# Side-chain chemistry of a minibinder against a RelE/ParE family toxin

A binding site that mixes hydrophobic helical surface with polar loops poses a double chemical problem: a binder has to cover the nonpolar groups while compensating any polar groups that it takes out of water. The site examined here, on a type II toxin-antitoxin system RelE/ParE family toxin from Caulobacterales, was of this kind.

Target sequence: MRAVEFSEKARRDLSRLQAWLAPMAPAAAERAVQTLIAAARSLADFPERGSHIRANLRELIVPFGSAGYVIHYEVRPRRILIARIYHGLEDR

Starting sequence of the 94-residue minibinder: NFERIYRELASKFDSIEDERLRRIAKKLLKKVFEKIVRELRRGEDEERIYEDIRELAARIFKRLEREGFSDEEIVNFLMVALFLYRRVVREARR

Predicted structure:
């Protein structure tokens, strides 16, 4: 069973999301972060849930309102590496 | 140039099914846009504009709750407002 790890960049992506939202909408910010963490953790059991982009990089679309979020991740022999987290409207 | 950025981001609200809520979201985003442009023309620095937009967005948050927007729709609005700020400021530097 694979461990799920967040890269430094992915941790900063989550932190920026929370920093922008939490002062204005703390409950909604928490729900967004928890939804993203739960989606990322599901990849330990379902590593092919996301669509293949290239090489070992995959993209998972996480529904959240009308736009949602996007997780970029890699499937490695012993871990899932969460590479980046984007808002669905963000240029990536 | 700035107007094009506003139109692009406002179109992200076209997926809101309720026509009244869709119009409200676009109108409130226009307020954010106009404040950014006004402060840029006044020569305010980017950090000050950011904080002013965050203060405006906090007031808009309360309006969105009152109008019946869901938590997810409110999060989406706030993120679009952030991207509007970042894109307009980036364009102003060019």
């Amino acid at each position: 069973m694979r461990a799920v790890e967040f890269s430094e960049k992915a941790r900063r992506d989550l932190s920026r999301l929370q920093a922008w939202l939490a002062p204005m909408a703390p409950a909604a910010a928490e729900r967004a972060v928890q939804t993203l963490i739960a989606a990322a953790r599901s990849l330990a059991d379902f590593p092919e849930r996301g669509s293949h982009i290239r090489a070992n990089l995959r993209e998972l679309i996480v529904p959240f309102g009308s736009a949602g979020y996007v997780i970029h991740y890699e499937v490695r022999p012993r871990r899932i590496l969460i590479a980046r987290i984007y808002h669905g409207l963000e240029d990536r | 140039n700035f107007e094009r950025i506003y139109r692009e981001l406002a179109s992200k609200f076209d997926s809101i099914e309720d026509e009244r809520l869709r119009r409200i979201a676009k109108k409130l985003l226009k307020k954010v846009f106009e404040k950014i442009v006004r402060e840029l023309r006044r020569g305010e620095d980017e950090e000050r504009i950011y904080e002013d937009i965050r203060e405006l967005a906090a007031r808009i948050f309360k309006r969105l709750e009152r109008e019946g927007f869901s938590d997810e729709e409110i999060v989406n609005f706030l993120m679009v407002a952030l991207f509007l700020y970042r894109r307009v400021v980036r364009e102003a530097r060019r």

On the target, the site included the helical residues L17, W20, L21, M24, A28 and R31, the strand residues Y69 and H87, and loops spanning F64 to A67 and L89 to D91. The binder faced them mainly with helices 3 and 4. Each design was made from, and compared with, the best one so far, called the working design. All structures and outcomes were computed predictions, untested by experiment.

## 1. M79I/L82I

In binder helix 4, M79 lay against target L17, L21 and H87, and L82 against target W20. The M79I/L82I form was predicted to grip the target less tightly and was set aside. I82 still met target W20, but I79 exchanged target L17 and L21 for Y69. The shorter, β-branched isoleucine probably could not reach the target helix, although neither mutation was tested alone.

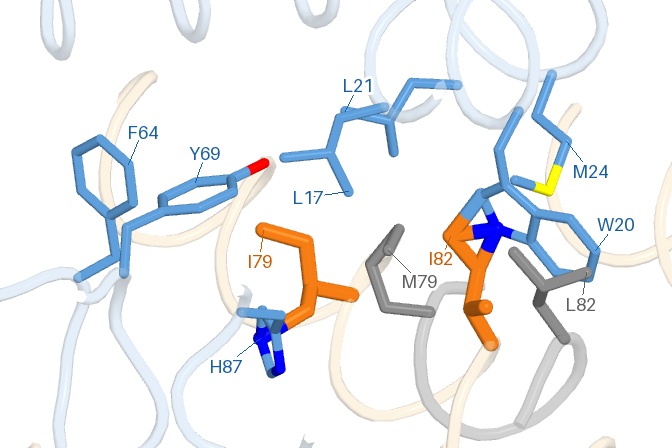
M79I/L82I near target L17, W20, L21, Y69 and H87, with old side chains in gray, new ones in orange and target residues in blue. In every panel, a dashed line is a polar contact in that particular model; the text follows the consensus of the predictions, so the two can differ.

## 2. D71P/N76F

Earlier in helix 4, D71 formed a salt bridge with target R31, and N76 a hydrogen bond to target S66. When we introduced D71P/N76F, we saw roughly steady predicted binding, and the working design was retained. P71 made no lasting contact, whereas F76 rested on target S66, A67 and L89. The added packing may have offset the lost polar interactions.

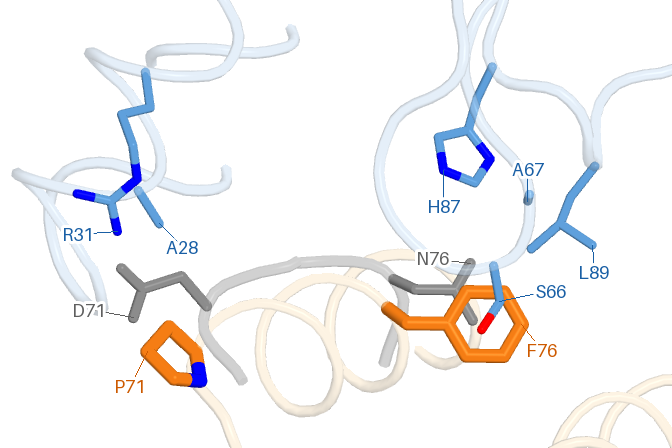
D71P/N76F with target R31, S66, A67 and L89.

## 3. S15G/F83N

Binder S15, in helix 1, grazed target S66, while F83, in helix 4, covered target H87, L89 and E90. If S15G/F83N was made, the binder was expected to bind about equally well, so the pair was not kept. G15 had no stable partner, but N83 touched target L89 and hydrogen-bonded to its backbone, perhaps compensating for the missing ring.

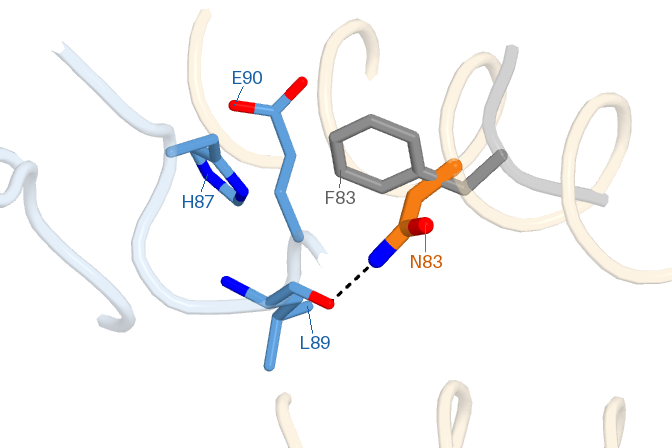
F83N beside target H87, L89 and E90.

## 4. L78N

L78, in the middle of binder helix 4, contacted target L21 and M24 and made a backbone hydrogen bond to target W20. Once L78N was introduced, the modelled interaction weakened, and leucine stayed. The complex could not be placed reliably, so its contacts were unknown. A polar amide would plausibly be costly to bury among these hydrophobic neighbours.

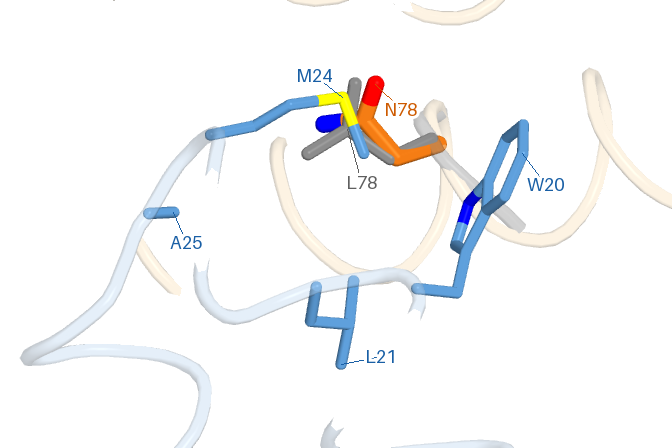
L78N with target W20, L21, M24 and A25.

## 5. M79F

Binder M79 spanned the space from target L17 and L21 to target H87. The M79F form was computed to hold the target about as tightly and was not adopted. F79 preserved those contacts and added target W20 and Y69. Together with the isoleucine result, this suggested that reaching the target leucines mattered more than adding bulk.

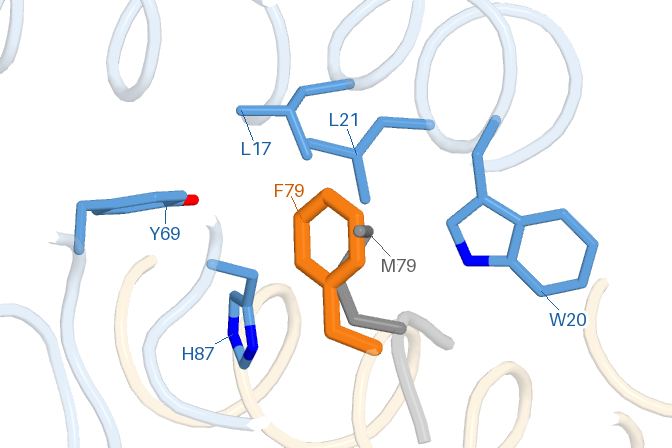
M79F among target L17, W20, L21, Y69 and H87.

## 6. A57V/A58D

In binder helix 3, A57 and A58 only brushed target M24. On introducing A57V/A58D, we saw looser predicted binding, and both alanines remained. Each new side chain packed against target M24, so contacts alone did not explain the decline. A carboxylate beside methionine may have been unfavourable, and both replacements generally support a helix less well than alanine.

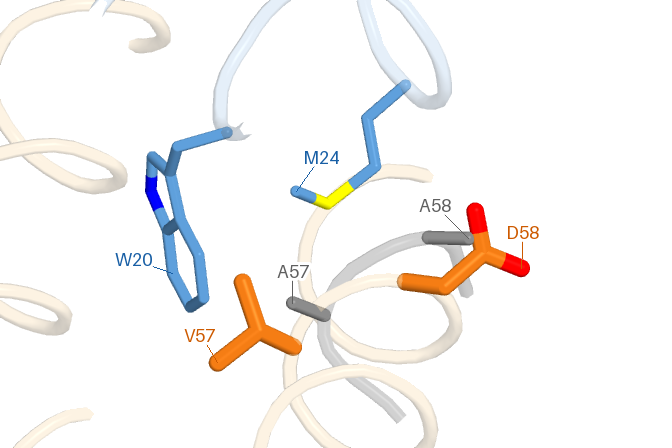
A57V/A58D near target W20 and M24.

## 7. L78H/F83L

Binder L78 sat against target L21 and M24, and binder F83 against target H87, L89 and E90. With L78H/F83L made, the binder was predicted to bind worse, and the design was dropped. No dependable bound arrangement emerged. The resemblance to L78N pointed to the polar histidine, although F83L could have contributed.

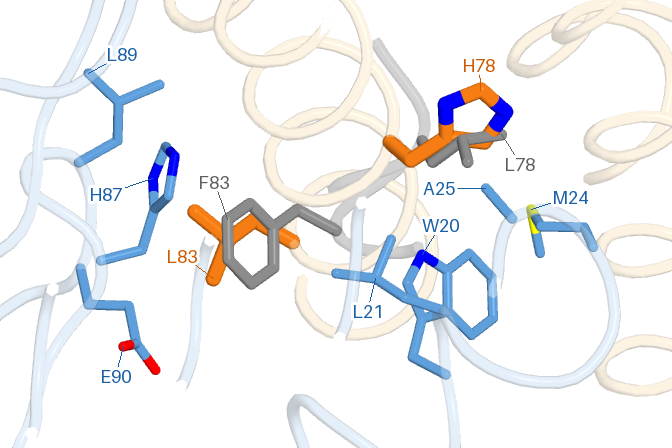
L78H/F83L with target L21, M24, H87, L89 and E90.

## 8. R54K/N76D

R54, in binder helix 3, leaned on target W20, while binder N76 hydrogen-bonded to target S66. Once R54K/N76D was introduced, the predicted interaction strengthened, and this became the working design. K54 still touched target W20. D76 kept the bond to target S66 and added another to the backbone of target A67, while binder D71 and V80 gained packing on target A28 and L89, respectively. A carboxylate readily accepts hydrogen bonds from hydroxyls and backbone amides, which may have suited this loop, but its effect was not separated from that of R54K.

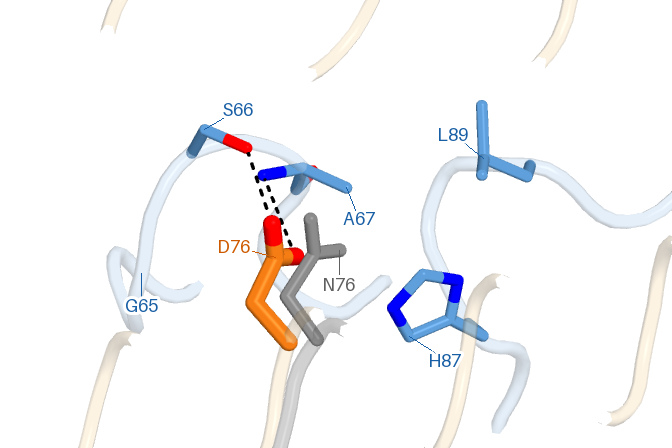
N76D beside target G65, S66 and A67.

## 9. D76R/L78M

Binder D76 now engaged target S66 and A67, while binder L78 still met target L21 and M24. Introducing D76R/L78M gave looser computed binding, and the pair was discarded. M78 reproduced the contacts of leucine. R76 kept target S66 and reached target L89, but the backbone bond to target A67 disappeared, as did the packing recently gained by binder D71 and V80. Arginine's inability to accept that bond was a possible cause, though methionine's flexibility could also have mattered.

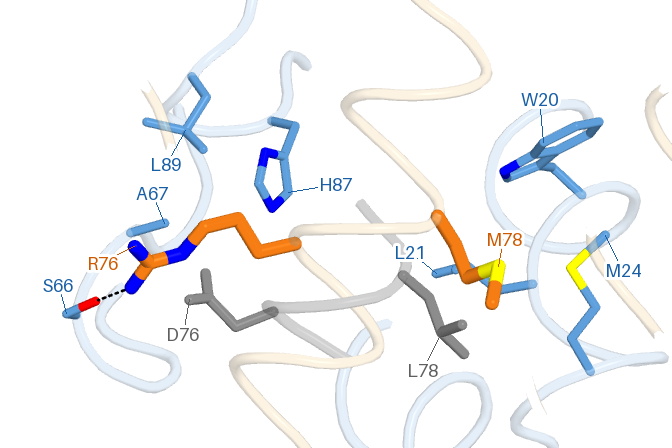
D76R/L78M with target L21, M24, S66, A67 and L89.

## 10. F61W/D71G

F61, in binder helix 3, covered target M24 and A25, and binder D71 touched target A28 while pairing with target R31. The F61W/D71G form gripped less tightly in the prediction and was not retained. W61 kept the same partners, but G71 lost the salt bridge and scarcely reached target A28. That loss, or glycine's tendency to loosen helices, may have outweighed a new hydrogen bond from binder E72 to the backbone of target G65.

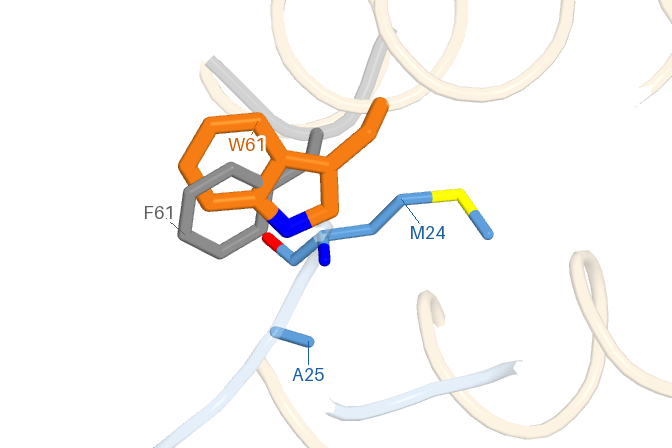
F61W next to target M24 and A25.

## 11. Y50A

Y50, in binder helix 3, rested against target W20. If Y50A was made, the binder was expected to bind worse, so tyrosine was kept. A50 had no persistent contact with the target. This isolated mutation suggested that covering the broad indole ring of target W20 was worthwhile.

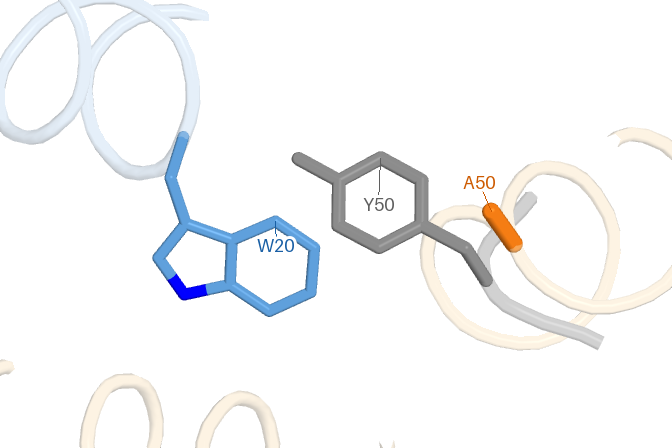
Y50A with target W20.

## 12. A58K

In the working design, binder A58 lay against target M24. Once A58K was introduced, the modelled interaction persisted essentially unaltered, and the mutation was not carried forward. K58 touched target P23 as well as M24, while binder V80 lost target L89. Lysine could probably offer its methylene groups for packing while leaving its charge in water.

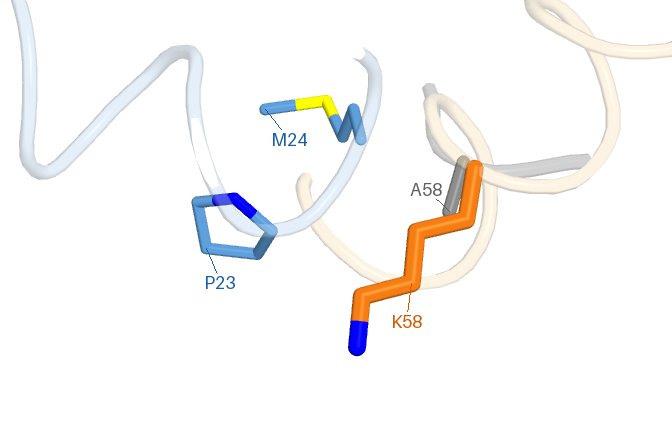
A58K beside target P23 and M24.

## 13. E73Q/R86K

In binder helix 4, E73 had no regular target partner, whereas R86 formed a salt bridge with target E90. The E73Q/R86K form was predicted to grip the target more tightly and became the working design. Neither new residue made a steady contact, although binder R87 gained a hydrogen bond to the backbone of target L89. The contacts did not readily explain why this exchange was favourable, or which mutation was responsible.

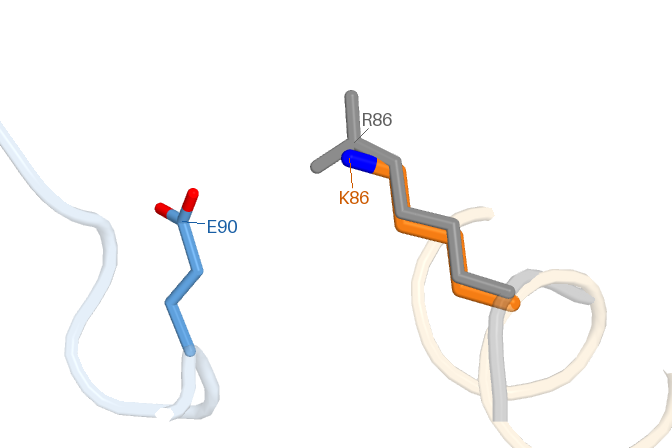
R86K with target E90.

## 14. F61Q/E72A

Binder F61 contacted target M24 and A25, while E72, in helix 4, lay along target F64 and G65 and hydrogen-bonded to the latter's backbone. When we introduced F61Q/E72A, we saw looser predicted binding, and the working design stood. Q61 kept the same neighbours, but A72 touched only target F64. The lost hold on the loop and the placement of an amide on nonpolar surface were both plausible costs.

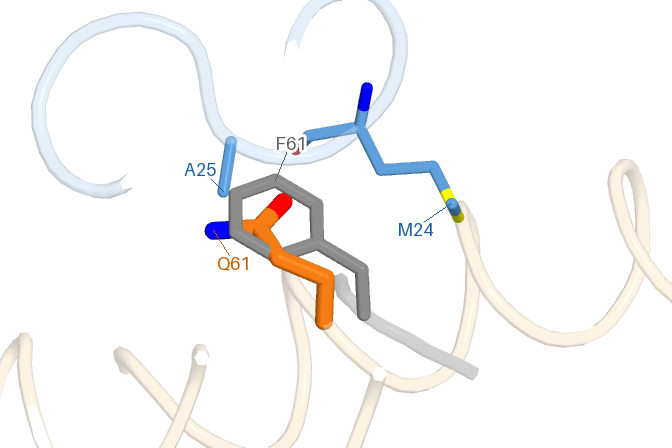
F61Q near target M24 and A25.

## 15. E72F/V75A

Binder E72 held the target loop at F64 and G65, and V75, a helical turn away, nestled among target L21, A28 and F64. With E72F/V75A made, the binder was computed to bind worse, and neither mutation was kept. F72 packed along the loop without the hydrogen bond, and A75 reached only target L21. The design probably suffered from the missing bond, an underfilled hydrophobic space, or both.

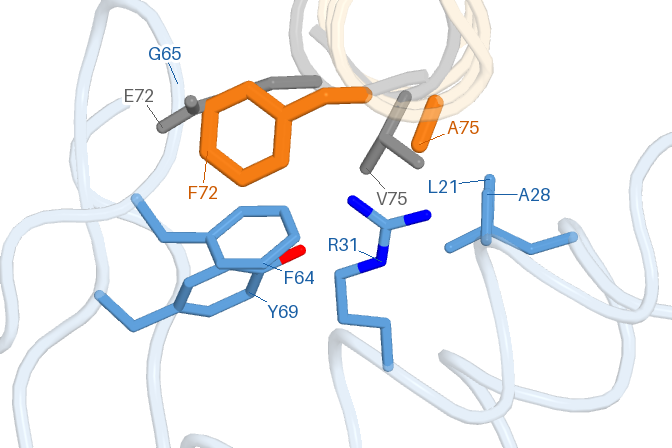
E72F/V75A among target L21, A28, F64 and G65.

## 16. A81L

A81, in binder helix 4, made no consistent contact with the target. Once A81L was introduced, the predicted interaction strengthened, and the mutation joined the working design. L81 reached target W20, alongside binder Y50, K54 and L82. The longer side chain probably buried more of the indole while remaining well suited to a helix.

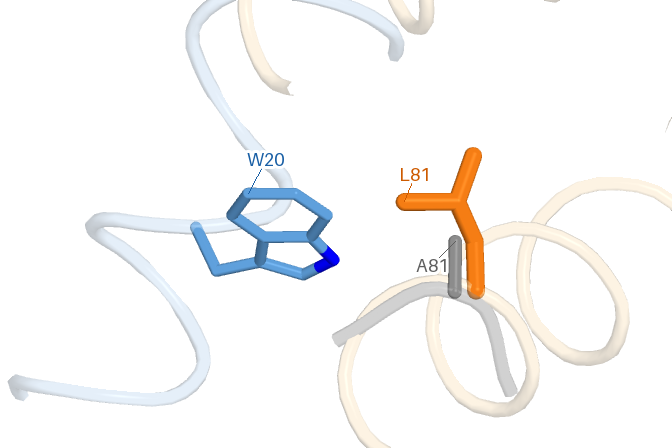
A81L with target W20.

## 17. D71G/L78F

Binder D71 contacted target A28 and R31, and binder L78 fitted against target L21 and M24. The D71G/L78F form was expected to grip less tightly and was set aside. G71 again gave up the salt bridge, F78 lost target L21, and binder K54 no longer met target W20. The rigid ring may have fitted poorly despite being hydrophobic, but its effect could not be separated from that of glycine.

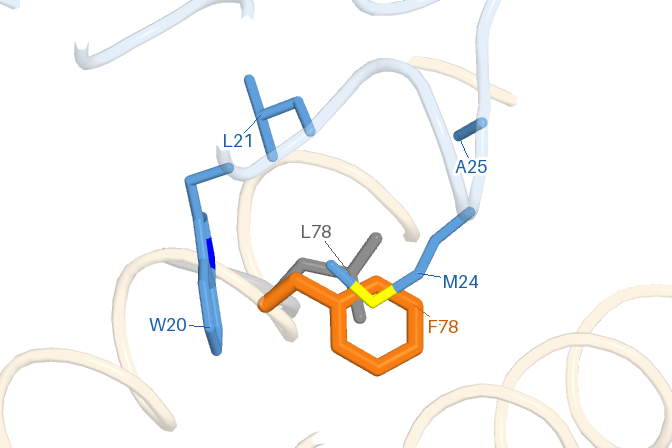
L78F beside target W20, L21, M24 and A25.

## 18. A57V/E72A

Binder A57 now packed against target M24, and binder E72 against target F64 and G65. On introducing A57V/E72A, we saw far looser predicted binding, and the working design was unchanged. V57 still touched target M24, whereas A72 lost target F64 and the hydrogen bond, only skimming target G65. Each mutation had appeared in an earlier unfavourable pair, so a released loop and strain in helix 3 may have compounded each other.

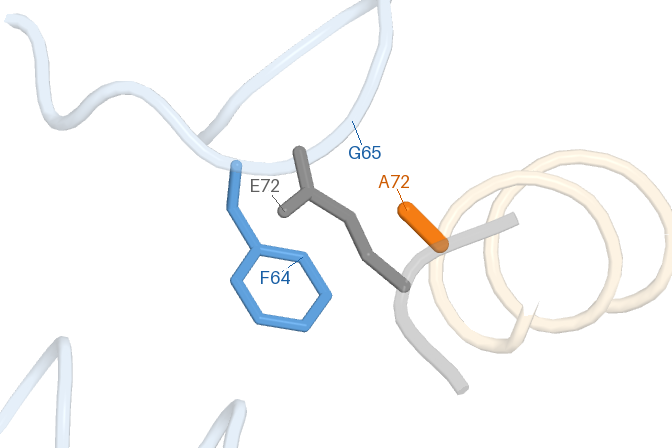
E72A with target F64 and G65.

## The final design and the preferences of the site

The best design overall was design 16, which carried R54K/E73Q/N76D/A81L/R86K. It was predicted to bind far better than the starting design, and its interface was modelled with confidence.

Final sequence: NFERIYRELASKFDSIEDERLRRIAKKLLKKVFEKIVRELRRGEDEERIYEDIKELAARIFKRLEREGFSDEQIVDFLMVLLFLYKRVVREARR

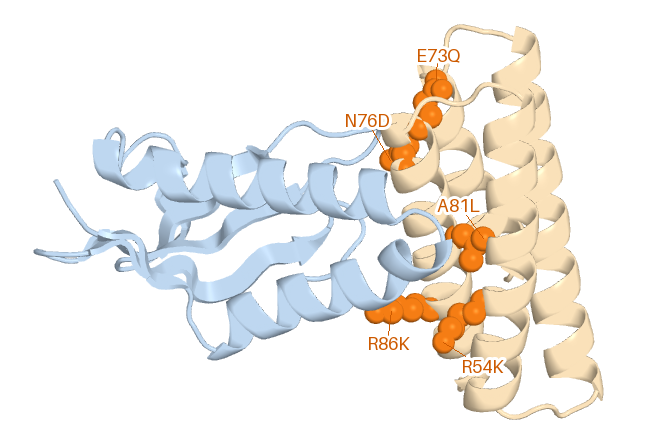
The final complex, with the target in pale blue, the binder in pale orange and side chains that differ from the start as orange spheres.

The predictions favoured a closely fitted hydrophobic centre. Target W20 was best surrounded by large side chains, with isolated mutations supporting tyrosine at binder position 50 and leucine at 81. Against target L17, L21, M24 and F64, the preferred binder kept valine at 75, leucine at 78 and a long nonpolar residue at 79, where methionine and phenylalanine were comparable. Binder A57 and F61 completed the cover of target M24.

Around this centre, the predictions favoured acidic binder residues: D71 facing target R31, and E72 and D76 hydrogen-bonding to the target loop around G65 and S66. That evidence came from paired mutations, and D71 was dispensable in one pair. At the other loop, binder R87 bonded to the backbone of target L89 and binder R90 paired with target D91, though neither arginine was varied. Binder position 58 accepted lysine, and position 83 accepted asparagine alongside S15G.

The clearest changes to avoid, by these predictions, were a polar residue at binder position 78 and truncation of Y50. Designs also fared worse when they contained valine at 57, glycine at 71 or a replacement for F61 or E72, although none of these was tested alone.